Researcher: The target is prefoldin subunit 4 from Osteoglossocephalai: MAATMKGPVAVEDVNVTFEDQQKINKFARNTSRMTELKNEIEAKKKTLQNLQDASDDLMMFDDDSLLIPYQIGDVFISHTQEETQEMLEAAKETLEQEVKGLEDRVSAIQQLLGDLKVQLYAKFGNNINLEADES

The starting design is an 80-residue minibinder: SSSSPSPSTIMIMPVIIPLIELLIRAIRRGRRLLEELEEELEDDPGDEEIKRKIRETRRYIKRFRRLIKALEESLEELAS

The predicted pose of the binder on its target:
């Protein structure tokens, strides 16, 4: 949990209202959501790299095989690869758009967490811990 | 969330299967090429150019096998 109250919550000088509890819960939920989005971004970027590596290596192999005297029987393989390349480019563009959207959402959550952090520290000071690193 | 296919999942899954098929075909082509190169090397065992081509073809086959595994793992992640 990325947000915790230190010591007694109902210290007489500071009251935790329902609205305060909602902000604390919102901070915790959005911290977890940001981590999930970052993990999704990494998985999608890995998939994109694997797709590109496969396409690049197939193309390099075809080019290198032209240095071998056995050439005529393999021409039609290039047509299937060309069709797959077109599909790959469309899928790559879709995946890149999704990664950008996820990155925008992470950025928006980071700003929201910053705003909540300012509000909660202003009210609770040393009575709340909003730092996520529980190592 | 992890339960709904995303637009990229719908677009990518149909690409992965043809890519794996192309890699499998490239491995078969590489094996046939190795058989021919090894026969040529028997006729001229000191030919360094034939030896180089054998090493390069073996490297491509190894890379293709690793890429097939990586693509299969990506497919499993997208389906989960």
């Amino acid at each position: 949990m990325a947000a915790t109250m230190k010591g007694p919550v109902a210290v007489e000088d500071v009251n935790v209202t329902f609205e305060d509890q909602q902000k604390i819960n919102k901070f915790a939920r959005n911290t977890s959501r940001m981590t999930e989005l970052k993990n999704e971004i990494e998985a999608k970027k890995k998939t994109l790299q694997n797709l590109q590596d496969a396409s690049d290596d197939l193309m390099m192999f075809d080019d290198d095989s032209l240095l071998i005297p056995y050439q005529i029987g393999d021409v039609f393989i290039s047509h299937t690869q060309e069709e797959t390349q077109e599909m790959l480019e469309a899928a790559k563009e879709t995946l890149e758009q999704e990664v950008k959207g996820l990155e925008d959402r992470v950025s928006a959550i980071q700003q929201l967490l910053g705003d909540l952090k300012v509000q909660l520290y202003a009210k609770f000071g040393n009575n709340i811990n909003l730092e996520a690193d529980e190592s | 969330s992890s339960s709904s296919p995303s637009p990229s999942t719908i677009m990518i899954m149909p690409v992965i299967i043809p890519l794996i098929e192309l890699l499998i075909r490239a491995i078969r082509r590489g094996r046939r090429l190795l058989e021919e190169l090894e026969e040529e090397l028997e006729d001229d065992p000191g030919d360094e150019e034939i030896k180089r081509k054998i090493r390069e073809t073996r490297r491509y086959i190894k890379r293709f096998r690793r890429l097939i595994k990586a693509l299969e793992e990506s497919l499993e992640e997208l389906a989960s």

How does it sit?

Modeller: The structures and outcomes here come from a prediction model, not measurement, and real binding may differ. Two binder helices lie against a mostly helical target surface. On the first, Met11, Ile12 and Val15 cover the target's hydrophobic stretch from Met87 to Leu95. On the second, Tyr60 and Phe64 meet target Phe61, while Arg63 pairs with target Asp57.

Researcher: Say whether p.Arg32Tyr/p.Glu36Leu in the binder raises binding.

Modeller: It doesn't; predicted binding is flat. Position 32 has no stable contact either way, and Leu36 loses only the glutamate's faint touch on target Tyr70. The starting design remains the current lead.

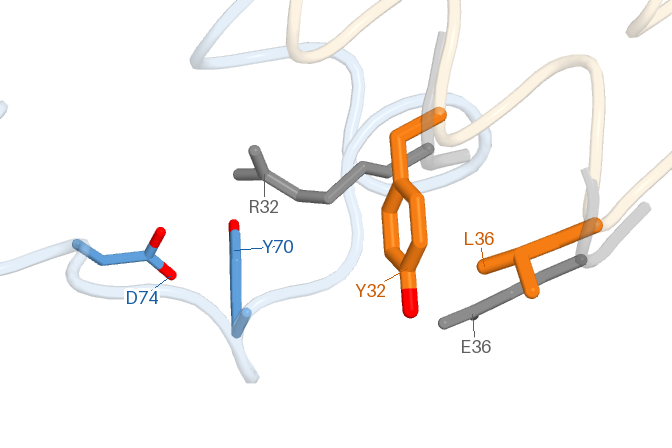
Changes p.Arg32Tyr/p.Glu36Leu near target Tyr70 and Asp74, with old side chains gray, new ones orange and target residues blue. In every panel, a dashed line is a polar contact in that particular model; the discussion ignores those that don't recur across predictions.

Researcher: My colleague thinks p.Val15Lys/p.Glu36Gln binds more poorly than the current lead. Is that so?

Modeller: Yes, far more poorly in the prediction, with no reliable placement on the target. Binder Val15 rests against target Met87 and Leu88, where a charge is probably unwelcome, though Gln36 may contribute.

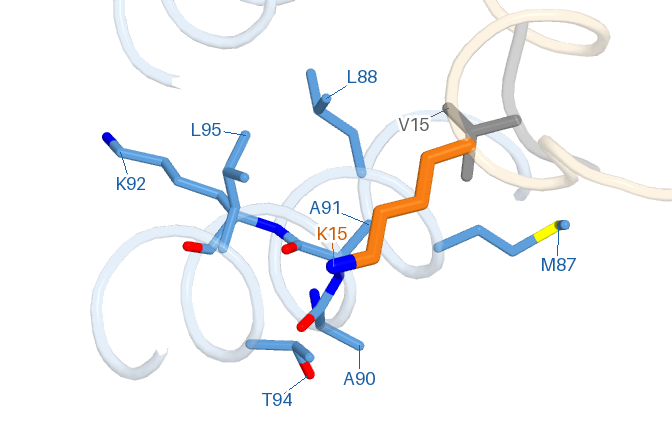
Change p.Val15Lys laid onto the earlier pose, near target Met87, Leu88 and Ala91.

Researcher: Can p.Glu36Val/p.Arg63Tyr be regarded as beneficial?

Modeller: No, it is predicted to be very detrimental, leaving the pose uncertain. Tyrosine cannot reproduce binder Arg63's salt bridge to target Asp57, which seems costlier than altering the marginal Glu36.

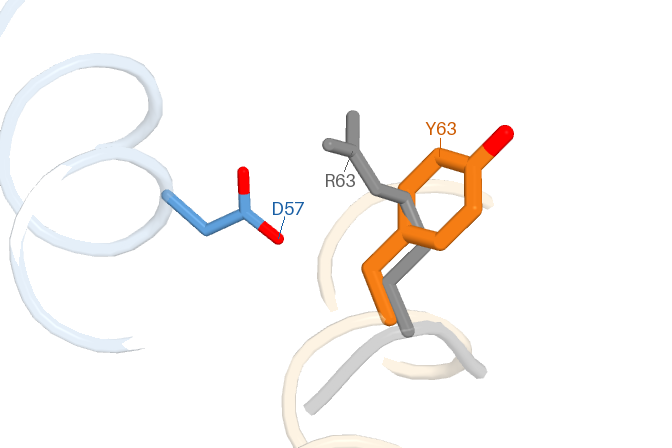
Change p.Arg63Tyr laid onto the earlier pose, beside target Asp57.

Researcher: Explain briefly how p.Arg25Glu/p.Ser74Asp affects binding.

Modeller: It sharply erodes predicted binding, and no dependable pose emerges. Binder Arg25 has no stable contact and Ser74 only grazes target Thr47 and Asn50, so the contacts don't explain this.

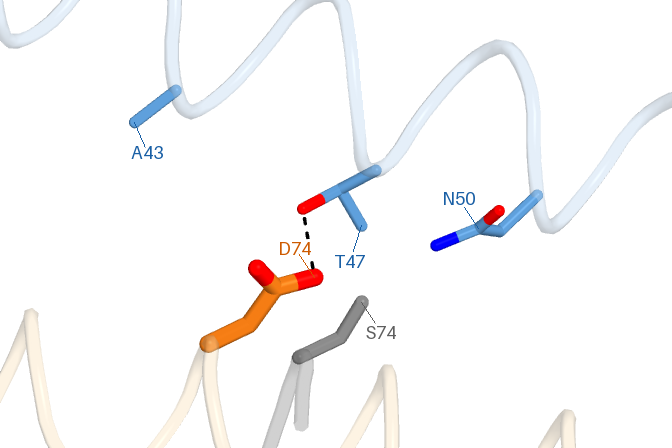
Change p.Ser74Asp near target Ala43, Thr47 and Asn50.

Researcher: Does p.Leu33Ile/p.Glu56Lys raise binding?

Modeller: It does in the model, and becomes the current lead. Binder Ile33 nestles against target Phe61, Tyr70 and Gln71, where leucine had no lasting contact. Lys56 turns a like-charge encounter with target Asp64 into a salt bridge. Either could account for the gain.

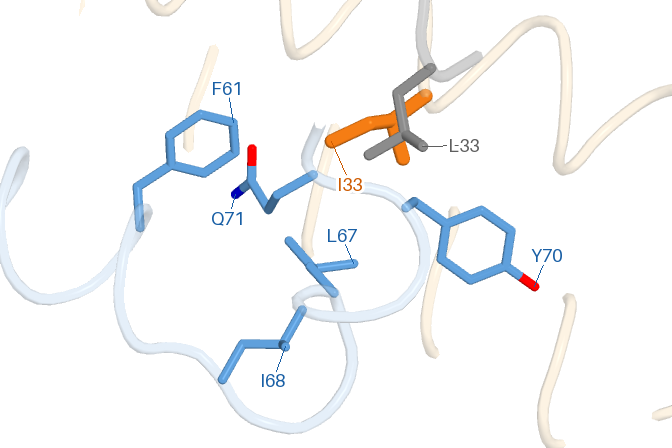
Change p.Leu33Ile near target Phe61, Tyr70 and Gln71.

Researcher: Is my colleague right to expect weaker binding from p.Val15Tyr/p.Gly30Lys?

Modeller: Yes, predicted binding is far weaker, without a trustworthy pose. Tyrosine may be too bulky for valine's place against target Met87 and Leu88. Lysine also adds bulk and charge where glycine skims target Phe61.

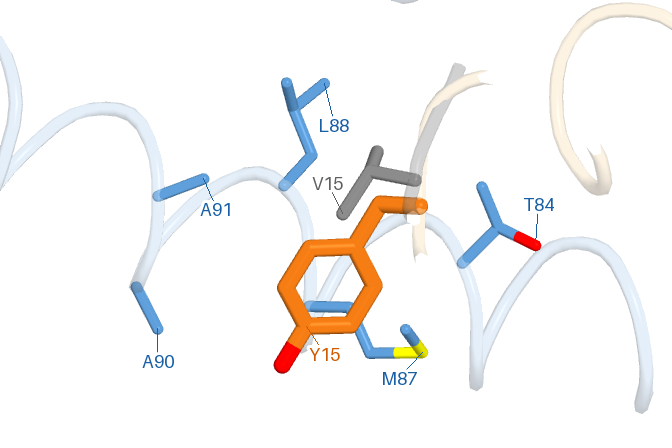
Change p.Val15Tyr laid onto the earlier pose, near target Met87 and Leu88.

Researcher: Would you call p.Tyr60Trp/p.Phe64Val beneficial?

Modeller: No, the model finds it severely detrimental and cannot place the binder reliably. Both original rings contact target Phe61, and binder Phe64 also covers target Asp57 and Leu58. Enlarging one while shrinking the other probably spoils that fit.

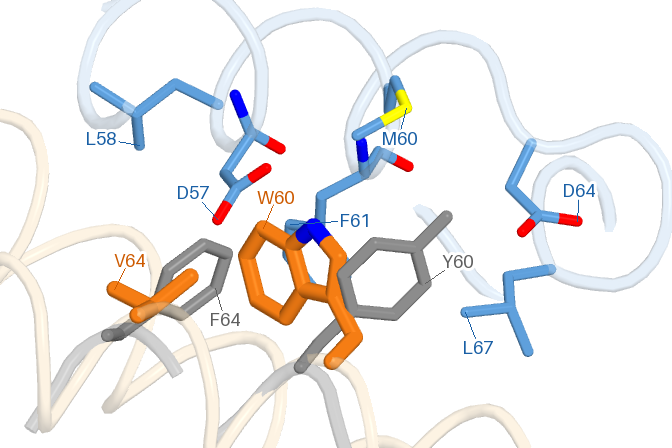
Changes p.Tyr60Trp/p.Phe64Val laid onto the earlier pose, near target Leu58, Met60 and Phe61.

Researcher: What does p.Thr57Val/p.Leu67Asn do to binding?

Modeller: It boosts predicted binding, and is carried forward. Binder Val57 presses against target Leu67, which threonine only brushed. At binder position 67, leucine lay among target Asp53, Ala54 and Asp57; asparagine keeps the alanine contact and hydrogen-bonds to Asp57. Each seems better matched to its neighbours, one greasy and one polar.

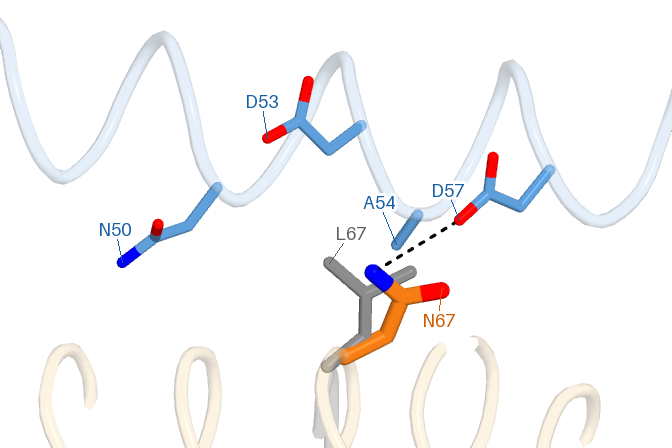
Change p.Leu67Asn near target Asp53, Ala54 and Asp57.

Researcher: Say whether p.Pro14Ala/p.Pro18Ile strengthens binding.

Modeller: It does, by prediction, and this variant becomes the current lead. Both prolines scarcely reached the target. Binder Ala14 has no stable contact, but Ile18 meets target Met87, and Ile12 and Val15 gain target Ala91, although Pro7 and Ser8 lose some contacts. Removing prolines, which interrupt backbone hydrogen bonding, may also steady the first helix.

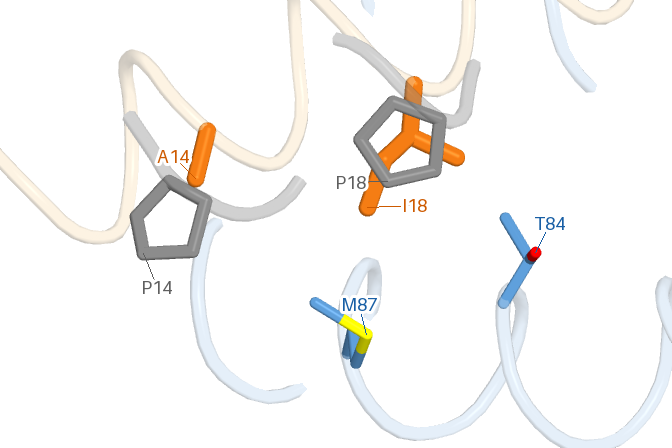
Changes p.Pro14Ala/p.Pro18Ile near target Thr84 and Met87.

Researcher: My colleague suspects p.Leu23Tyr/p.Ser74His binds more poorly. Your opinion?

Modeller: The prediction agrees, by a wide margin. Binder Tyr23 keeps target Leu58 and adds Ala54 and a hydrogen bond to Asp57, but His74 loses serine's bond to target Asn50. Binder Phe64 also leaves target Leu58, and Ile33 leaves target Phe61. The larger side chains may disturb the surrounding fit.

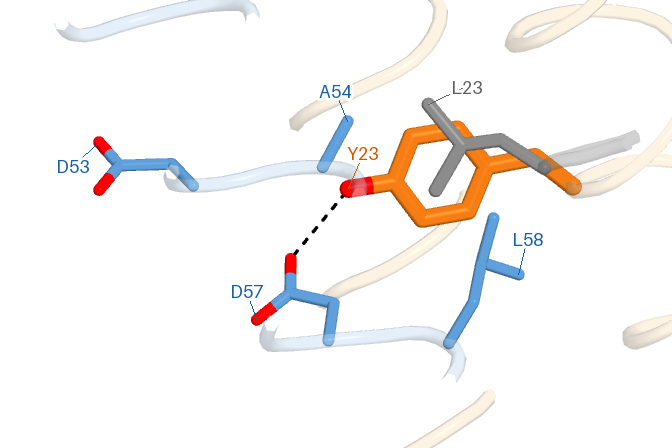
Change p.Leu23Tyr near target Ala54, Asp57 and Leu58.

Researcher: Is p.Phe64Leu/p.Leu71Arg beneficial?

Modeller: No, it is predicted to be highly detrimental, with no settled pose. It removes the binder's ring from target Leu58 and Phe61 and puts a charge where binder Leu71 meets target Asn50 and Leu51. Either could be responsible.

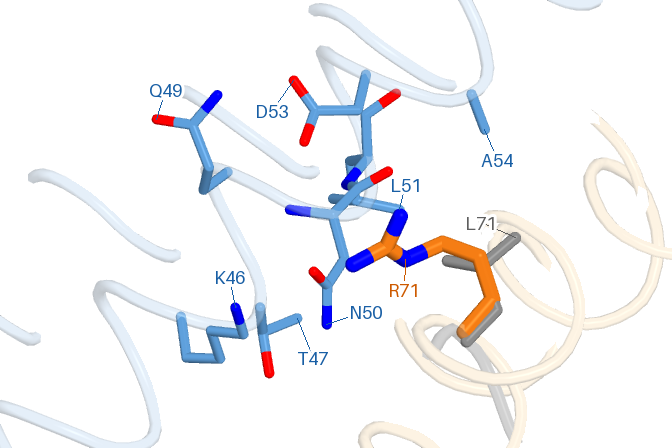
Change p.Leu71Arg laid onto the earlier pose, near target Asn50 and Leu51.

Researcher: How does p.Ile18Met/p.Arg32Lys affect binding?

Modeller: It leaves predicted binding as is. Binder Met18 keeps target Met87 and adds Thr84, while Lys32 loses only arginine's slight touch on target Asp74. The current lead stands.

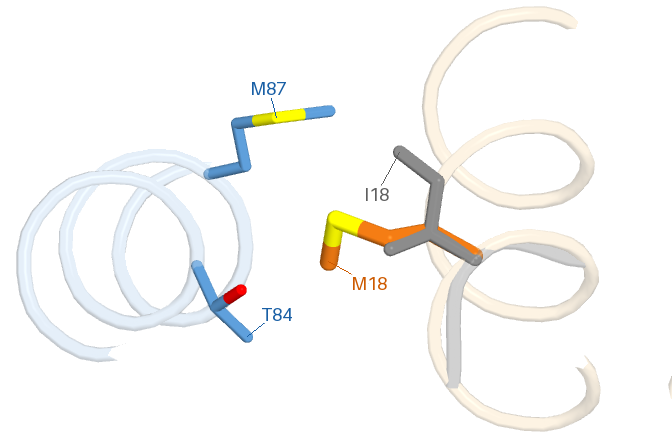
Change p.Ile18Met beside target Thr84 and Met87.

Researcher: Does p.Leu23Ile/p.Arg29Asp raise binding?

Modeller: It doesn't; computed binding is level. Binder Ile23 retains target Leu58. Asp29 still touches target Phe61 but gives up arginine's salt bridge to target Asp62 and hydrogen bond to Gln71, so those appear dispensable here.

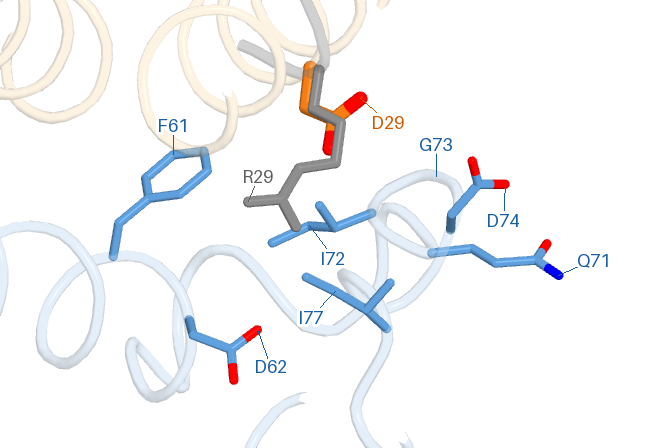
Change p.Arg29Asp near target Phe61, Asp62 and Gln71.

Researcher: Is p.Ile18Gly/p.Tyr60Phe the poorer binder, as my colleague believes?

Modeller: No, predicted binding is comparable. Binder Phe60 lacks tyrosine's hydrogen bonds to target Met60 and Asp64 but still contacts Met60, Phe61 and Leu67, suggesting the ring matters more than the hydroxyl. Gly18 gives up target Met87, so the earlier gain may owe little to isoleucine's packing.

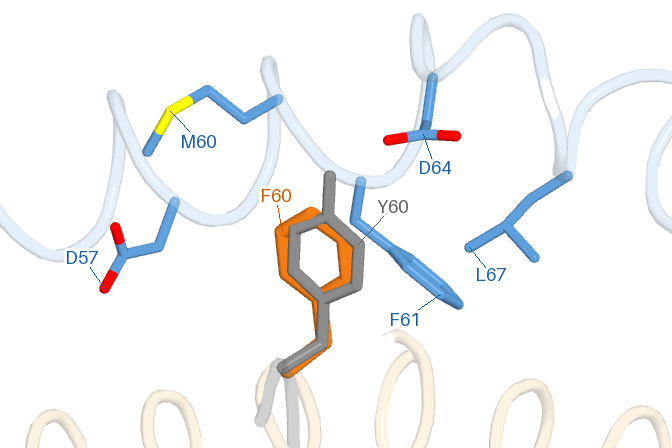
Change p.Tyr60Phe near target Met60, Phe61, Asp64 and Leu67.

Researcher: Can p.Val15Ile/p.Lys56Ile be considered beneficial?

Modeller: No, it is inconsequential in the model. Binder Ile15 preserves the hydrophobic contact with target Met87 and Leu88. Ile56 forfeits the salt bridge to target Asp64, so removing the original glutamate's repulsion may have mattered more than forming that pair.

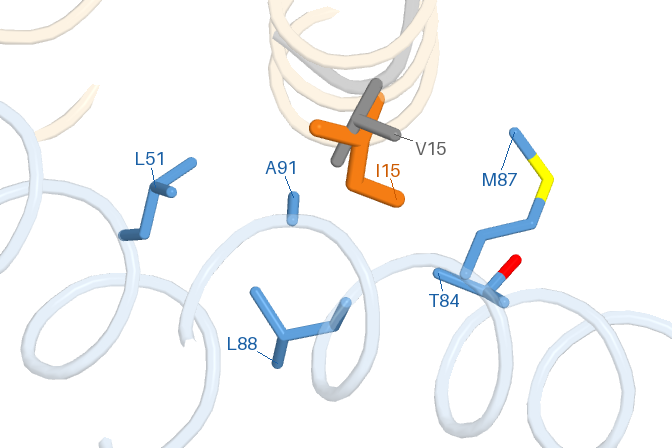
Change p.Val15Ile near target Met87, Leu88 and Ala91.

Researcher: Explain the effect of p.Ser8Leu/p.Glu36Ser.

Modeller: Expected binding stays about the same. Binder Leu8 trades a hydrogen bond to target Glu98 for contact with Thr94, and Ser36 largely withdraws from target Tyr70. Both positions seem forgiving.

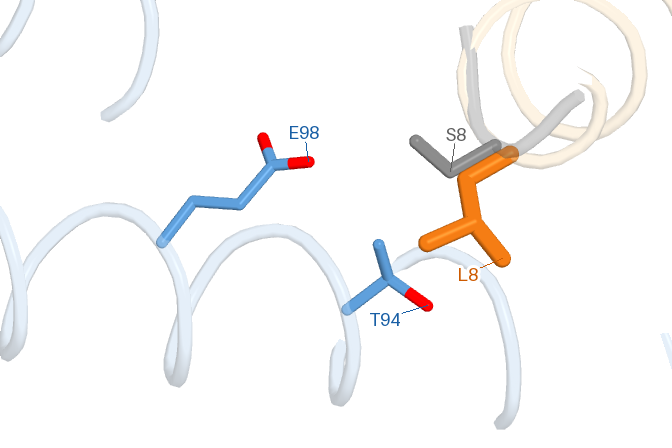
Change p.Ser8Leu near target Thr94 and Glu98.

Researcher: Say whether p.Arg29Glu/p.Ser74Arg raises binding.

Modeller: It doesn't; it greatly lowers predicted binding, and the pose shifts. Binder Glu29 has no stable contact, and Arg74 abandons serine's hydrogen bonds to target Thr47 and Asn50. Since aspartate was tolerated at 29, the long arginine is the likelier cause, though it isn't isolated.

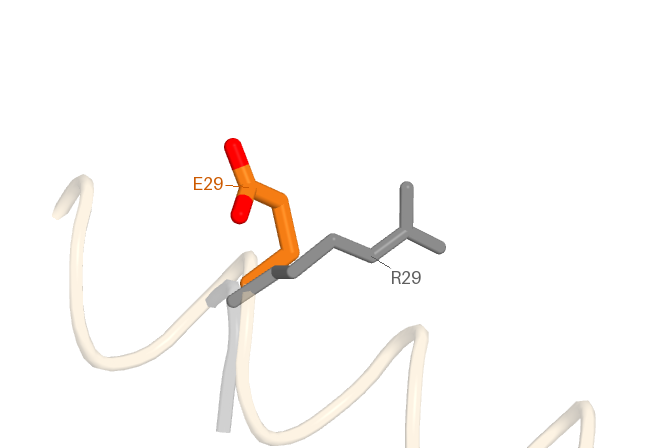
Change p.Arg29Glu with the old binder laid onto the new pose, and no target residue close enough to draw.

Researcher: My colleague expects p.Ile18Val/p.Leu22Gly to bind more poorly. Do you?

Modeller: No, the prediction is comparable. Binder Val18 contacts target Thr84 instead of Met87, perhaps covering for Gly22, which loses leucine's contact with that threonine.

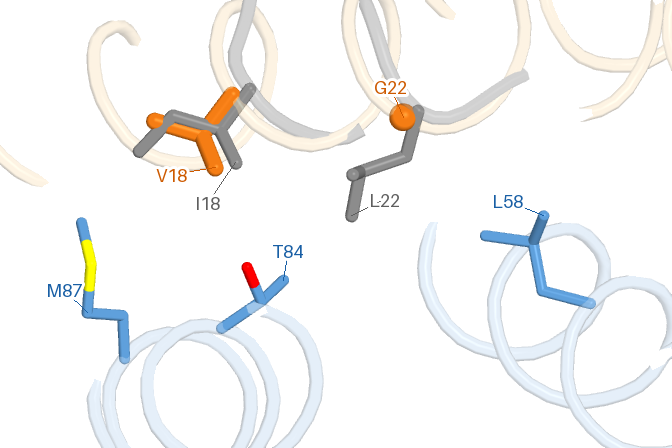
Changes p.Ile18Val/p.Leu22Gly near target Leu58, Thr84 and Met87.

Researcher: Is p.Ser74Asp/p.Glu77Thr beneficial?

Modeller: No, it makes little predicted difference. Binder Asp74 keeps serine's hydrogen bonds to target Thr47 and Asn50, while Thr77 loosens contact with target Ala43. This casts suspicion on p.Arg25Glu for the earlier loss with Asp74, although the surrounding design differs.

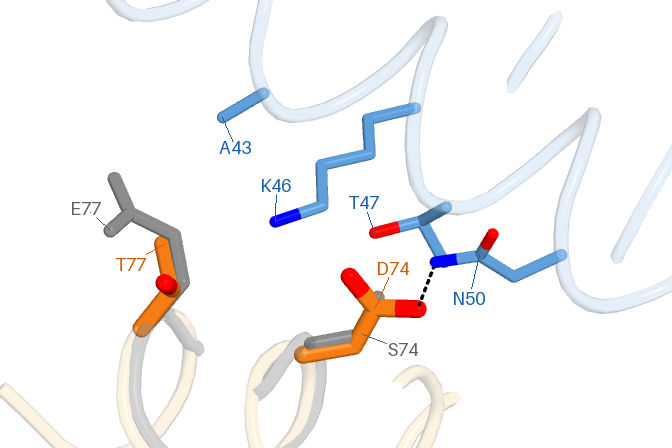
Changes p.Ser74Asp/p.Glu77Thr near target Ala43, Thr47 and Asn50.

Researcher: Which design is best overall?

Modeller: The current lead, carrying p.Pro14Ala/p.Pro18Ile/p.Leu33Ile/p.Glu56Lys/p.Thr57Val/p.Leu67Asn. It is predicted to bind far better than the start, with a confidently modelled interface.

Its sequence is: SSSSPSPSTIMIMAVIIILIELLIRAIRRGRRILEELEEELEDDPGDEEIKRKIRKVRRYIKRFRRNIKALEESLEELAS

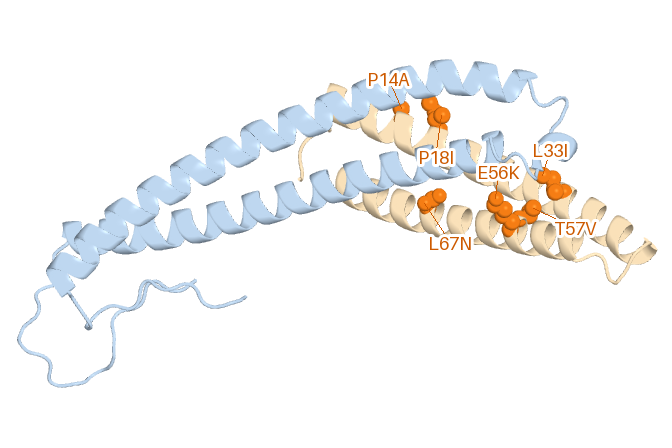
The final complex, with the target pale blue, the binder pale orange and side chains that differ from the start as orange spheres.

Researcher: What does this target want from a binder?

Modeller: Changes came in pairs, so single-position lessons are inferences. The predictions favor a proline-free middle of the first helix, with valine or isoleucine at binder position 15 against target Met87 and Leu88. Around target Leu58, Phe61 and Leu67, they favor aliphatic side chains at binder positions 23, 33 and 57, tyrosine or phenylalanine at 60, and phenylalanine at 64. Binder Arg63 and Asn67 suit target Asp57, while Leu71 and a small hydrogen-bonding residue at 74 suit the stretch from target Thr47 to Leu51.

Binder positions 8, 18, 22, 32 and 36 appear tolerant. The predictions argue against charge or a large ring at 15, shrinking Phe64, bulk at 74, and an acidic residue at 56 facing target Asp64.